Designing a minibinder against ChpT

A lone arginine supplies the only positive charge on an otherwise largely hydrophobic, helical site of ChpT, a histidine phosphotransferase from Roseobacteraceae. The starting minibinder, 74 residues long, lays two helices across this surface.

Target sequence: MTSYTAKLASLIASRICHDLISPVGAIANGLELMSLGGASNGGPELALVTESCDYASARIRFFRIAFGAATDKAMVSRNEVVAVLQTLGAAGRVSYDWAPGGDLPRREVQLALLALQCVEAALPRGGEICIEYQPGHWSVTGLSDRIAPDPAQWQQMERIAVAPVPESEEPVVAPNHVQFVLLPLLARELGRRPAVEEAKGRLTLTV

Starting binder: DDDDDDDDDDDRIEELMEILEDLLKEIFEFFDDLEDFEGFAFSRIFKEEFKEAFKKFTRGNPLAGRVFSKIFRL

All structures and outcomes here are computed predictions, with no experiment behind them. Each mutant is made from and compared with the incumbent, the best design so far. Mutations always refer to the binder.

1. Problem: What do F30D and E49V do to the starting design? Solution: The modelled interface deteriorates sharply. In the incumbent, Phe30 on the first helix lies against the target's Ile16, Phe63 and Arg64, while Glu49 on the second meets the target's Cys17. The mutant cannot be placed reliably, so its contacts are unknown. Burying aspartate among hydrophobic residues is plausibly costly, but the valine may also contribute.

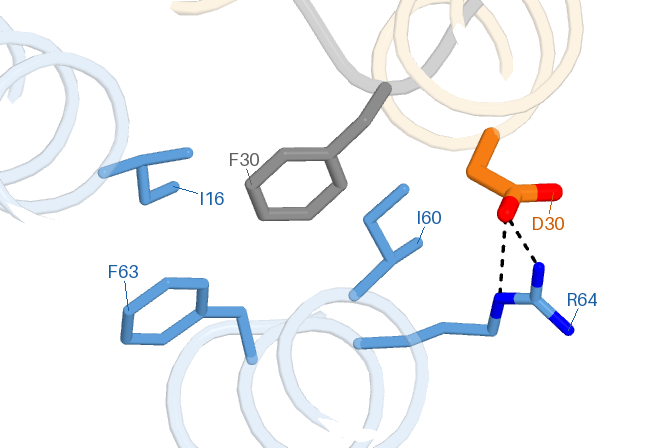
Close-up of F30D with the target's Ile16, Ile60, Phe63 and Arg64, showing the old side chain in gray, the new one in orange and target residues in blue. These views use one predicted model apiece and draw its polar contacts as dashes; a bond that most other predictions lack is treated as absent in the text.

2. Problem: How does the binder respond to F42R and F46Q? Solution: The modelled interface deteriorates. The binder's Phe42, in a loop, only grazes the target's Ala6 and Ser10, whereas Phe46 on the second helix covers the target's Ser10 and Ala13. No dependable arrangement emerges for the mutant. Polar replacements may cover these small residues less well than rings do.

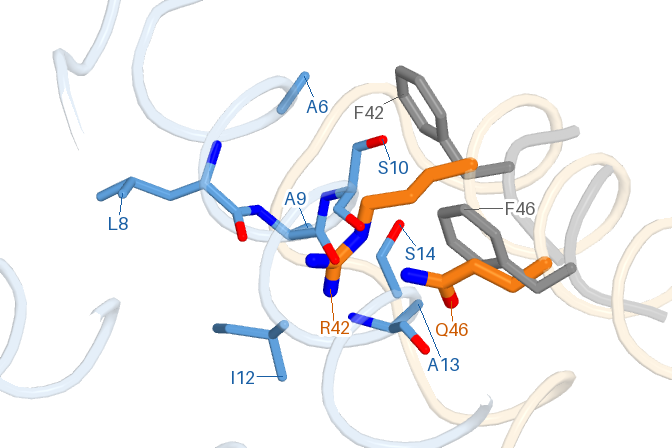
F46Q and F42R laid onto the earlier design's pose, with target residues including Ala6, Ser10 and Ala13.

3. Problem: What comes of F30Y with E49L? Solution: Here the modelled interface deteriorates, and the binder's placement is uncertain. Tyrosine keeps the ring that meets the target's Ile16, Phe63 and Arg64, but adds a hydroxyl that may lack room or a partner. Leucine removes the charge beside the target's Cys17. Either could be responsible.

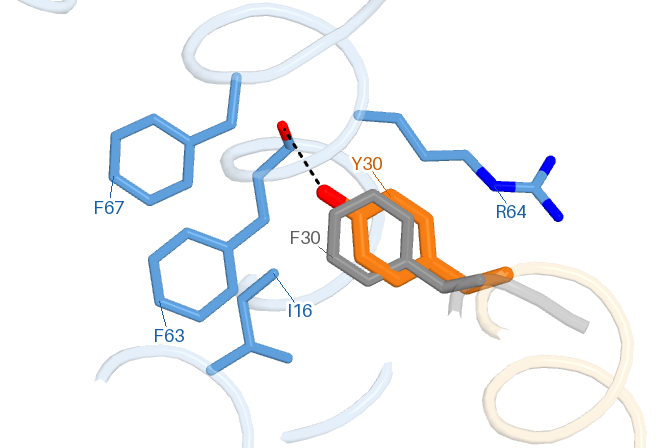
F30Y with the target's Ile16, Phe63, Arg64 and Phe67.

4. Problem: What is the effect of L34D and F46H? Solution: The pair makes the modelled interface deteriorate, leaving no trustworthy geometry to inspect. The binder's Leu34, on the first helix, and Phe46 both rest on the target's Ala13. An alanine methyl group offers nothing to a charged or polar side chain, which may explain the loss.

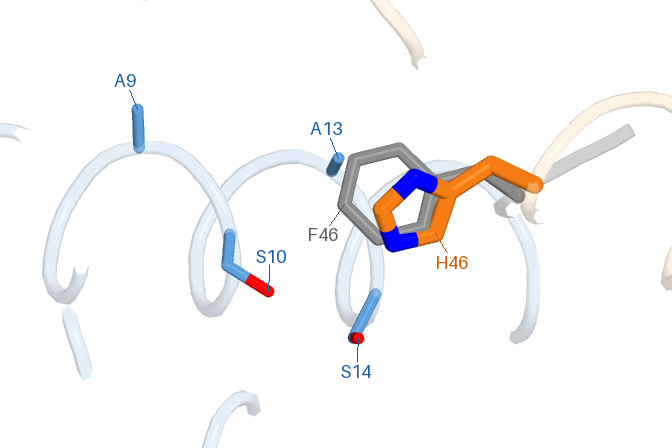
F46H with the target's Ala9, Ser10, Ala13 and Ser14.

5. Problem: How do F30M and F37Y fare? Solution: The modelled interface holds about level, and the incumbent stays. Met30 keeps the target's Ile16 and Arg64 and trades Phe63 for Ile60. In the binder's loop, Tyr37 reaches the target's Ala69, where phenylalanine had no steady partner. Position 30 appears to accept a hydrophobic side chain without a ring.

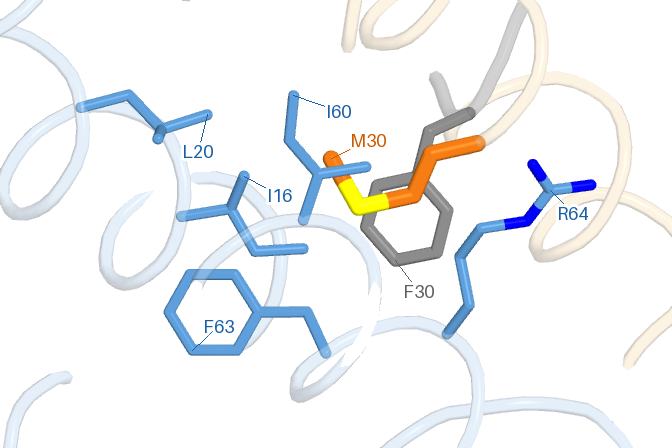
F30M with the target's Ile16, Leu20, Ile60, Phe63 and Arg64.

6. Problem: What happens with L16Y and F30L? Solution: The modelled interface improves greatly, and this mutant becomes the incumbent. On the first helix, Tyr16 retains leucine's contacts with the target's Leu31, Leu46 and Val49, exchanges Met34 for Cys53, and hydrogen-bonds to Thr50. Leu30 keeps the target's Ile16, Phe63 and Arg64 and adds Ile60, while the binder's Glu26 gains a salt bridge to Arg64. Tyrosine seems suited to a greasy patch with a polar threonine, and leucine may fit more snugly than phenylalanine, though their contributions cannot be separated.

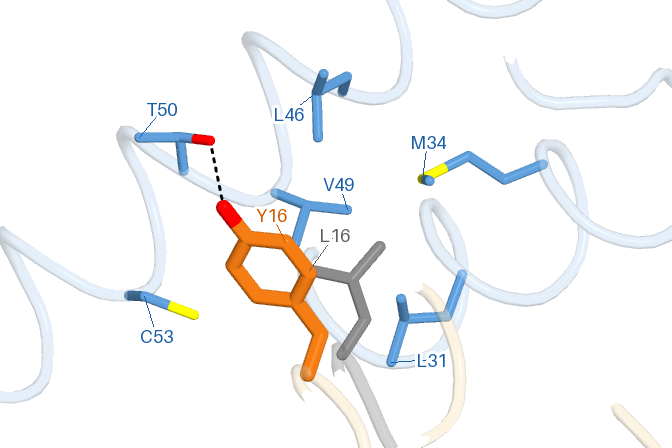
L16Y with the target's Leu31, Met34, Leu46, Val49, Thr50 and Cys53.

7. Problem: What does A53Q do on its own? Solution: The modelled interface deteriorates. Like the alanine it replaces on the second helix, Gln53 touches the target's Ile21, and the binder's Glu49 gains contact with the target's Cys17. These contacts do not explain the decline, although a polar amide may be a poor neighbor for isoleucine.

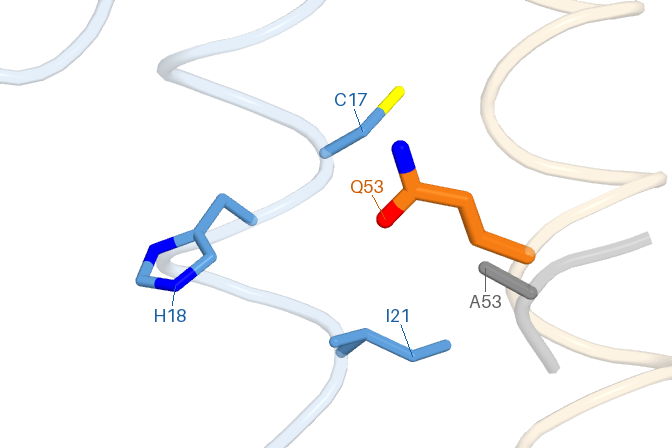
A53Q with the target's Cys17, His18 and Ile21.

8. Problem: Where do L23F and L34S lead? Solution: The modelled interface deteriorates severely. On the first helix, Leu23 sits against the target's Ala56, Ser57 and Ile60, but Phe23 meets Ile27 and Cys53 instead. Ser34 loses leucine's hold on the target's Ile12 and Ala13. The binder shifts, and its Tyr16 leaves the target's Val49. Extra bulk at one spot and lost coverage at another may together unseat the helix.

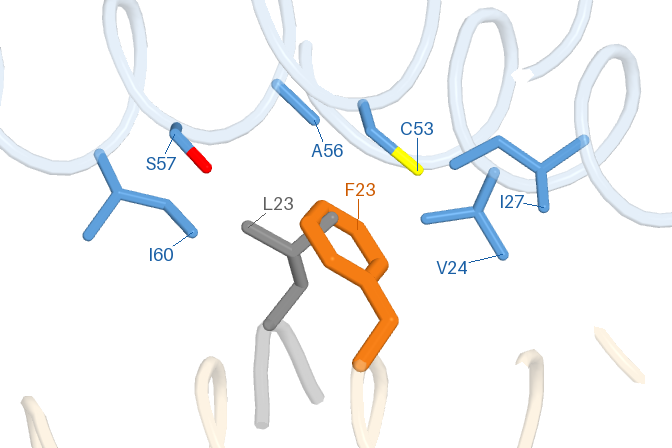
L23F with the target's Val24, Ile27, Cys53, Ala56, Ser57 and Ile60.

9. Problem: What follows from Y16T and E26W? Solution: A large deterioration of the modelled interface follows. Thr16 still touches the target's Leu31 and Val49, but loses Leu46, Cys53 and the hydrogen bond to Thr50. Trp26, also on the first helix, lies along the target's Ser57, Ile60 and Arg61, without the salt bridge to Arg64. Threonine is probably too short to fill tyrosine's place, though tryptophan may share the blame.

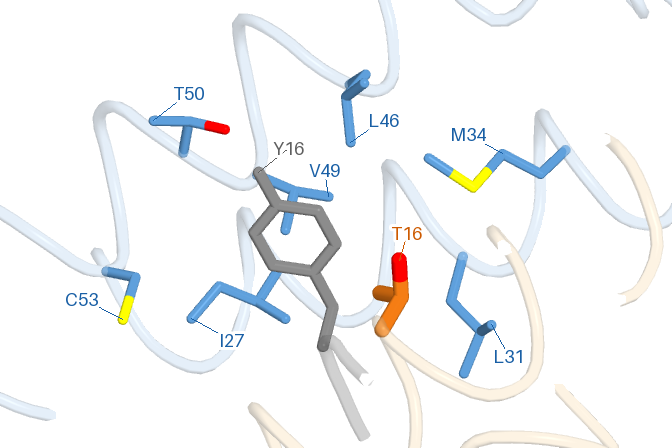
Y16T with target residues including Leu31, Leu46, Val49, Thr50 and Cys53.

10. Problem: How does the design take E26K and G60P? Solution: The modelled interface deteriorates steeply. Lys26 only brushes the target's Ser57, Ile60 and Arg64, and the salt bridge is gone. Pro60 skims the target's Glu32 from a loop position that had no steady contact. The binder's Tyr16 also loses the target's Thr50 and Cys53. Lysine may be repelled by the arginine, and proline may distort the loop.

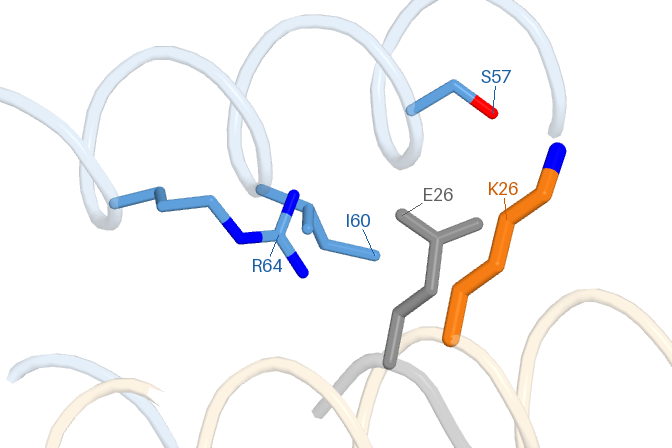
E26K with the target's Ser57, Ile60 and Arg64.

11. Problem: What does F50L alone change? Solution: The modelled interface deteriorates heavily, and the binder has no well-defined placement. Phe50 reaches from the second helix to the target's Cys17, Leu20 and Ile21. Since leucine is also hydrophobic, the ring's size and shape are probably what matter here.

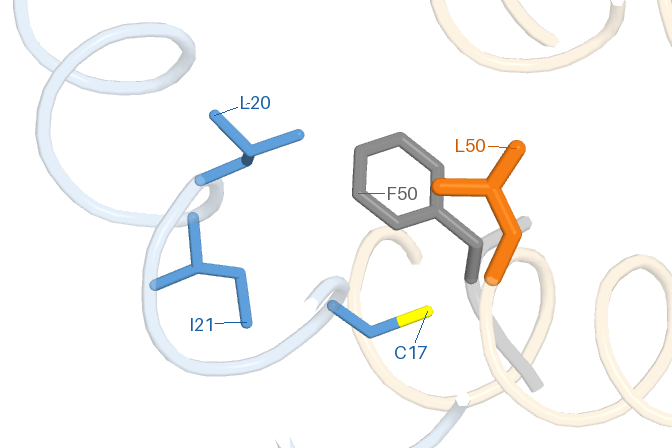
F50L with the target's Cys17, Leu20 and Ile21.

12. Problem: And what about A64F? Solution: The modelled interface improves, giving a new incumbent. Ala64, in the loop after the second helix, scarcely reaches the target's Ala28, whereas Phe64 rests against both Ala28 and Leu31. A few contacts come and go elsewhere, but the likely gain is hydrophobic surface that alanine was too small to cover.

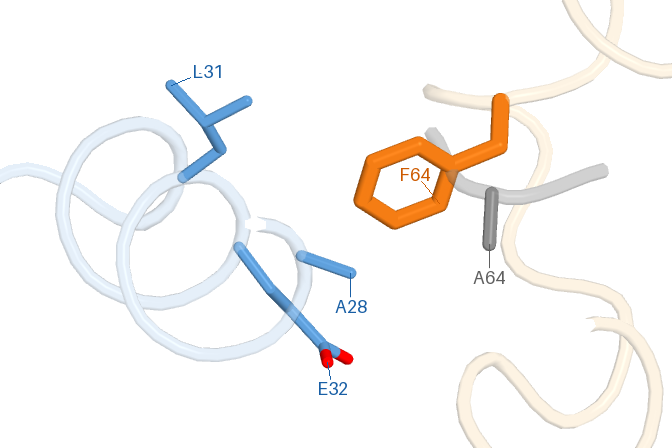
A64F with the target's Ala28, Leu31 and Glu32.

13. Problem: What results from E26Q with F42E? Solution: The modelled interface improves, and both mutations are carried forward. Gln26 stays against the target's Ile60 but gives up the salt bridge to Arg64, so that bridge is evidently dispensable. Glu42 hydrogen-bonds to the target's Ser10, replacing phenylalanine's contacts with Ala9 and Ala13. Nearby, the binder's Phe37 gains the target's Ile12, and its Phe40 gains Ala9 and Ser10. The loop may settle better, although neither mutation is tested alone.

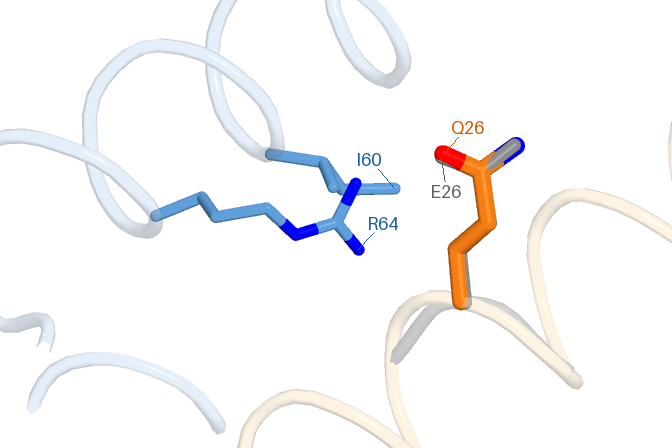
E26Q with the target's Ile60 and Arg64.

14. Problem: How do E35P and D36F play out? Solution: The modelled interface deteriorates. Both positions, at the end of the first helix, previously make little or no contact. Pro35 now meets the target's Phe67 and Gly68, and Phe36 meets Thr5 and Ala9. However, the binder's Phe37 loses the target's Ile12, and its Phe40 loses Ser10. The new contacts may come at the expense of the adjoining loop's fit.

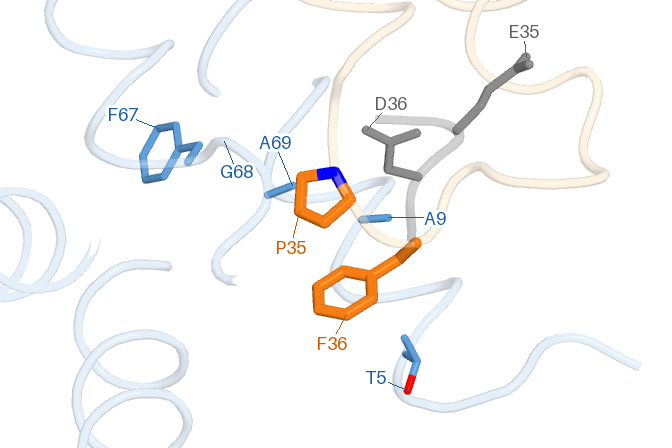
D36F and E35P, with the old binder laid onto the new pose, beside the target's Thr5, Ala9, Phe67, Gly68 and Ala69.

15. Problem: What does F54M do? Solution: The modelled interface deteriorates by a wide margin. On the second helix, Phe54 spans the target's Val24 and Ala28, while Met54 touches only Val24. The binder's Phe50 loses that valine, and its Asn61 switches its hydrogen bond from the target's Glu32 to the backbone of Ala28. A flexible chain seems unable to support this region as the rigid ring does.

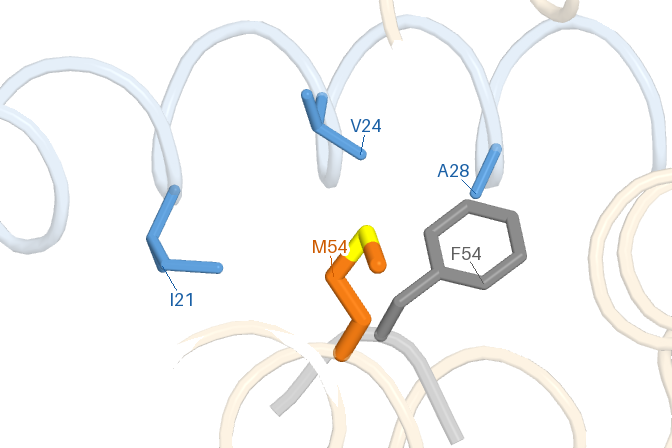
F54M with the target's Ile21, Val24 and Ala28.

The best design is mutant 13, which carries L16Y, E26Q, F30L, F42E and A64F. Its modelled interface is confidently placed and much improved over the start.

Final binder: DDDDDDDDDDDRIEEYMEILEDLLKQIFELFDDLEDFEGFAESRIFKEEFKEAFKKFTRGNPLFGRVFSKIFRL

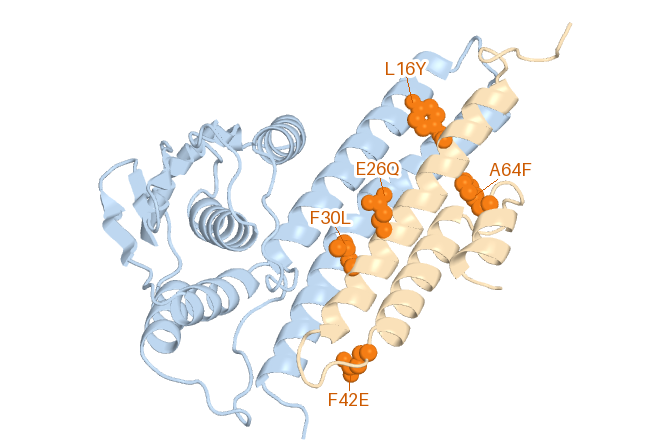
The whole final complex, with the target in pale blue, the binder in pale orange and side chains that differ from the start as orange spheres.

For this target, the predictions favor broad hydrophobic coverage with a few polar contacts. The clearest evidence comes from single mutations: phenylalanine is preferred at binder positions 50, 54 and 64, covering the target from Cys17 to Leu31, and alanine is preferred to glutamine at 53.

Paired mutations suggest the rest. The predictions favor tyrosine at binder position 16, where it reaches the target's Thr50, along with leucine at 23, 30 and 34 and phenylalanine at 46. Glutamine at 26 and glutamate at 42 work together, and in the final model the binder's Glu29 forms the salt bridge to the target's lone arginine, Arg64.

The predictions argue against shrinking the side chains at binder positions 16, 50 and 54, or making 30, 34 and 46 more polar. More tentatively, they disfavor bulky rings at 23, 26 and 36, lysine at 26, and proline at 35 or 60.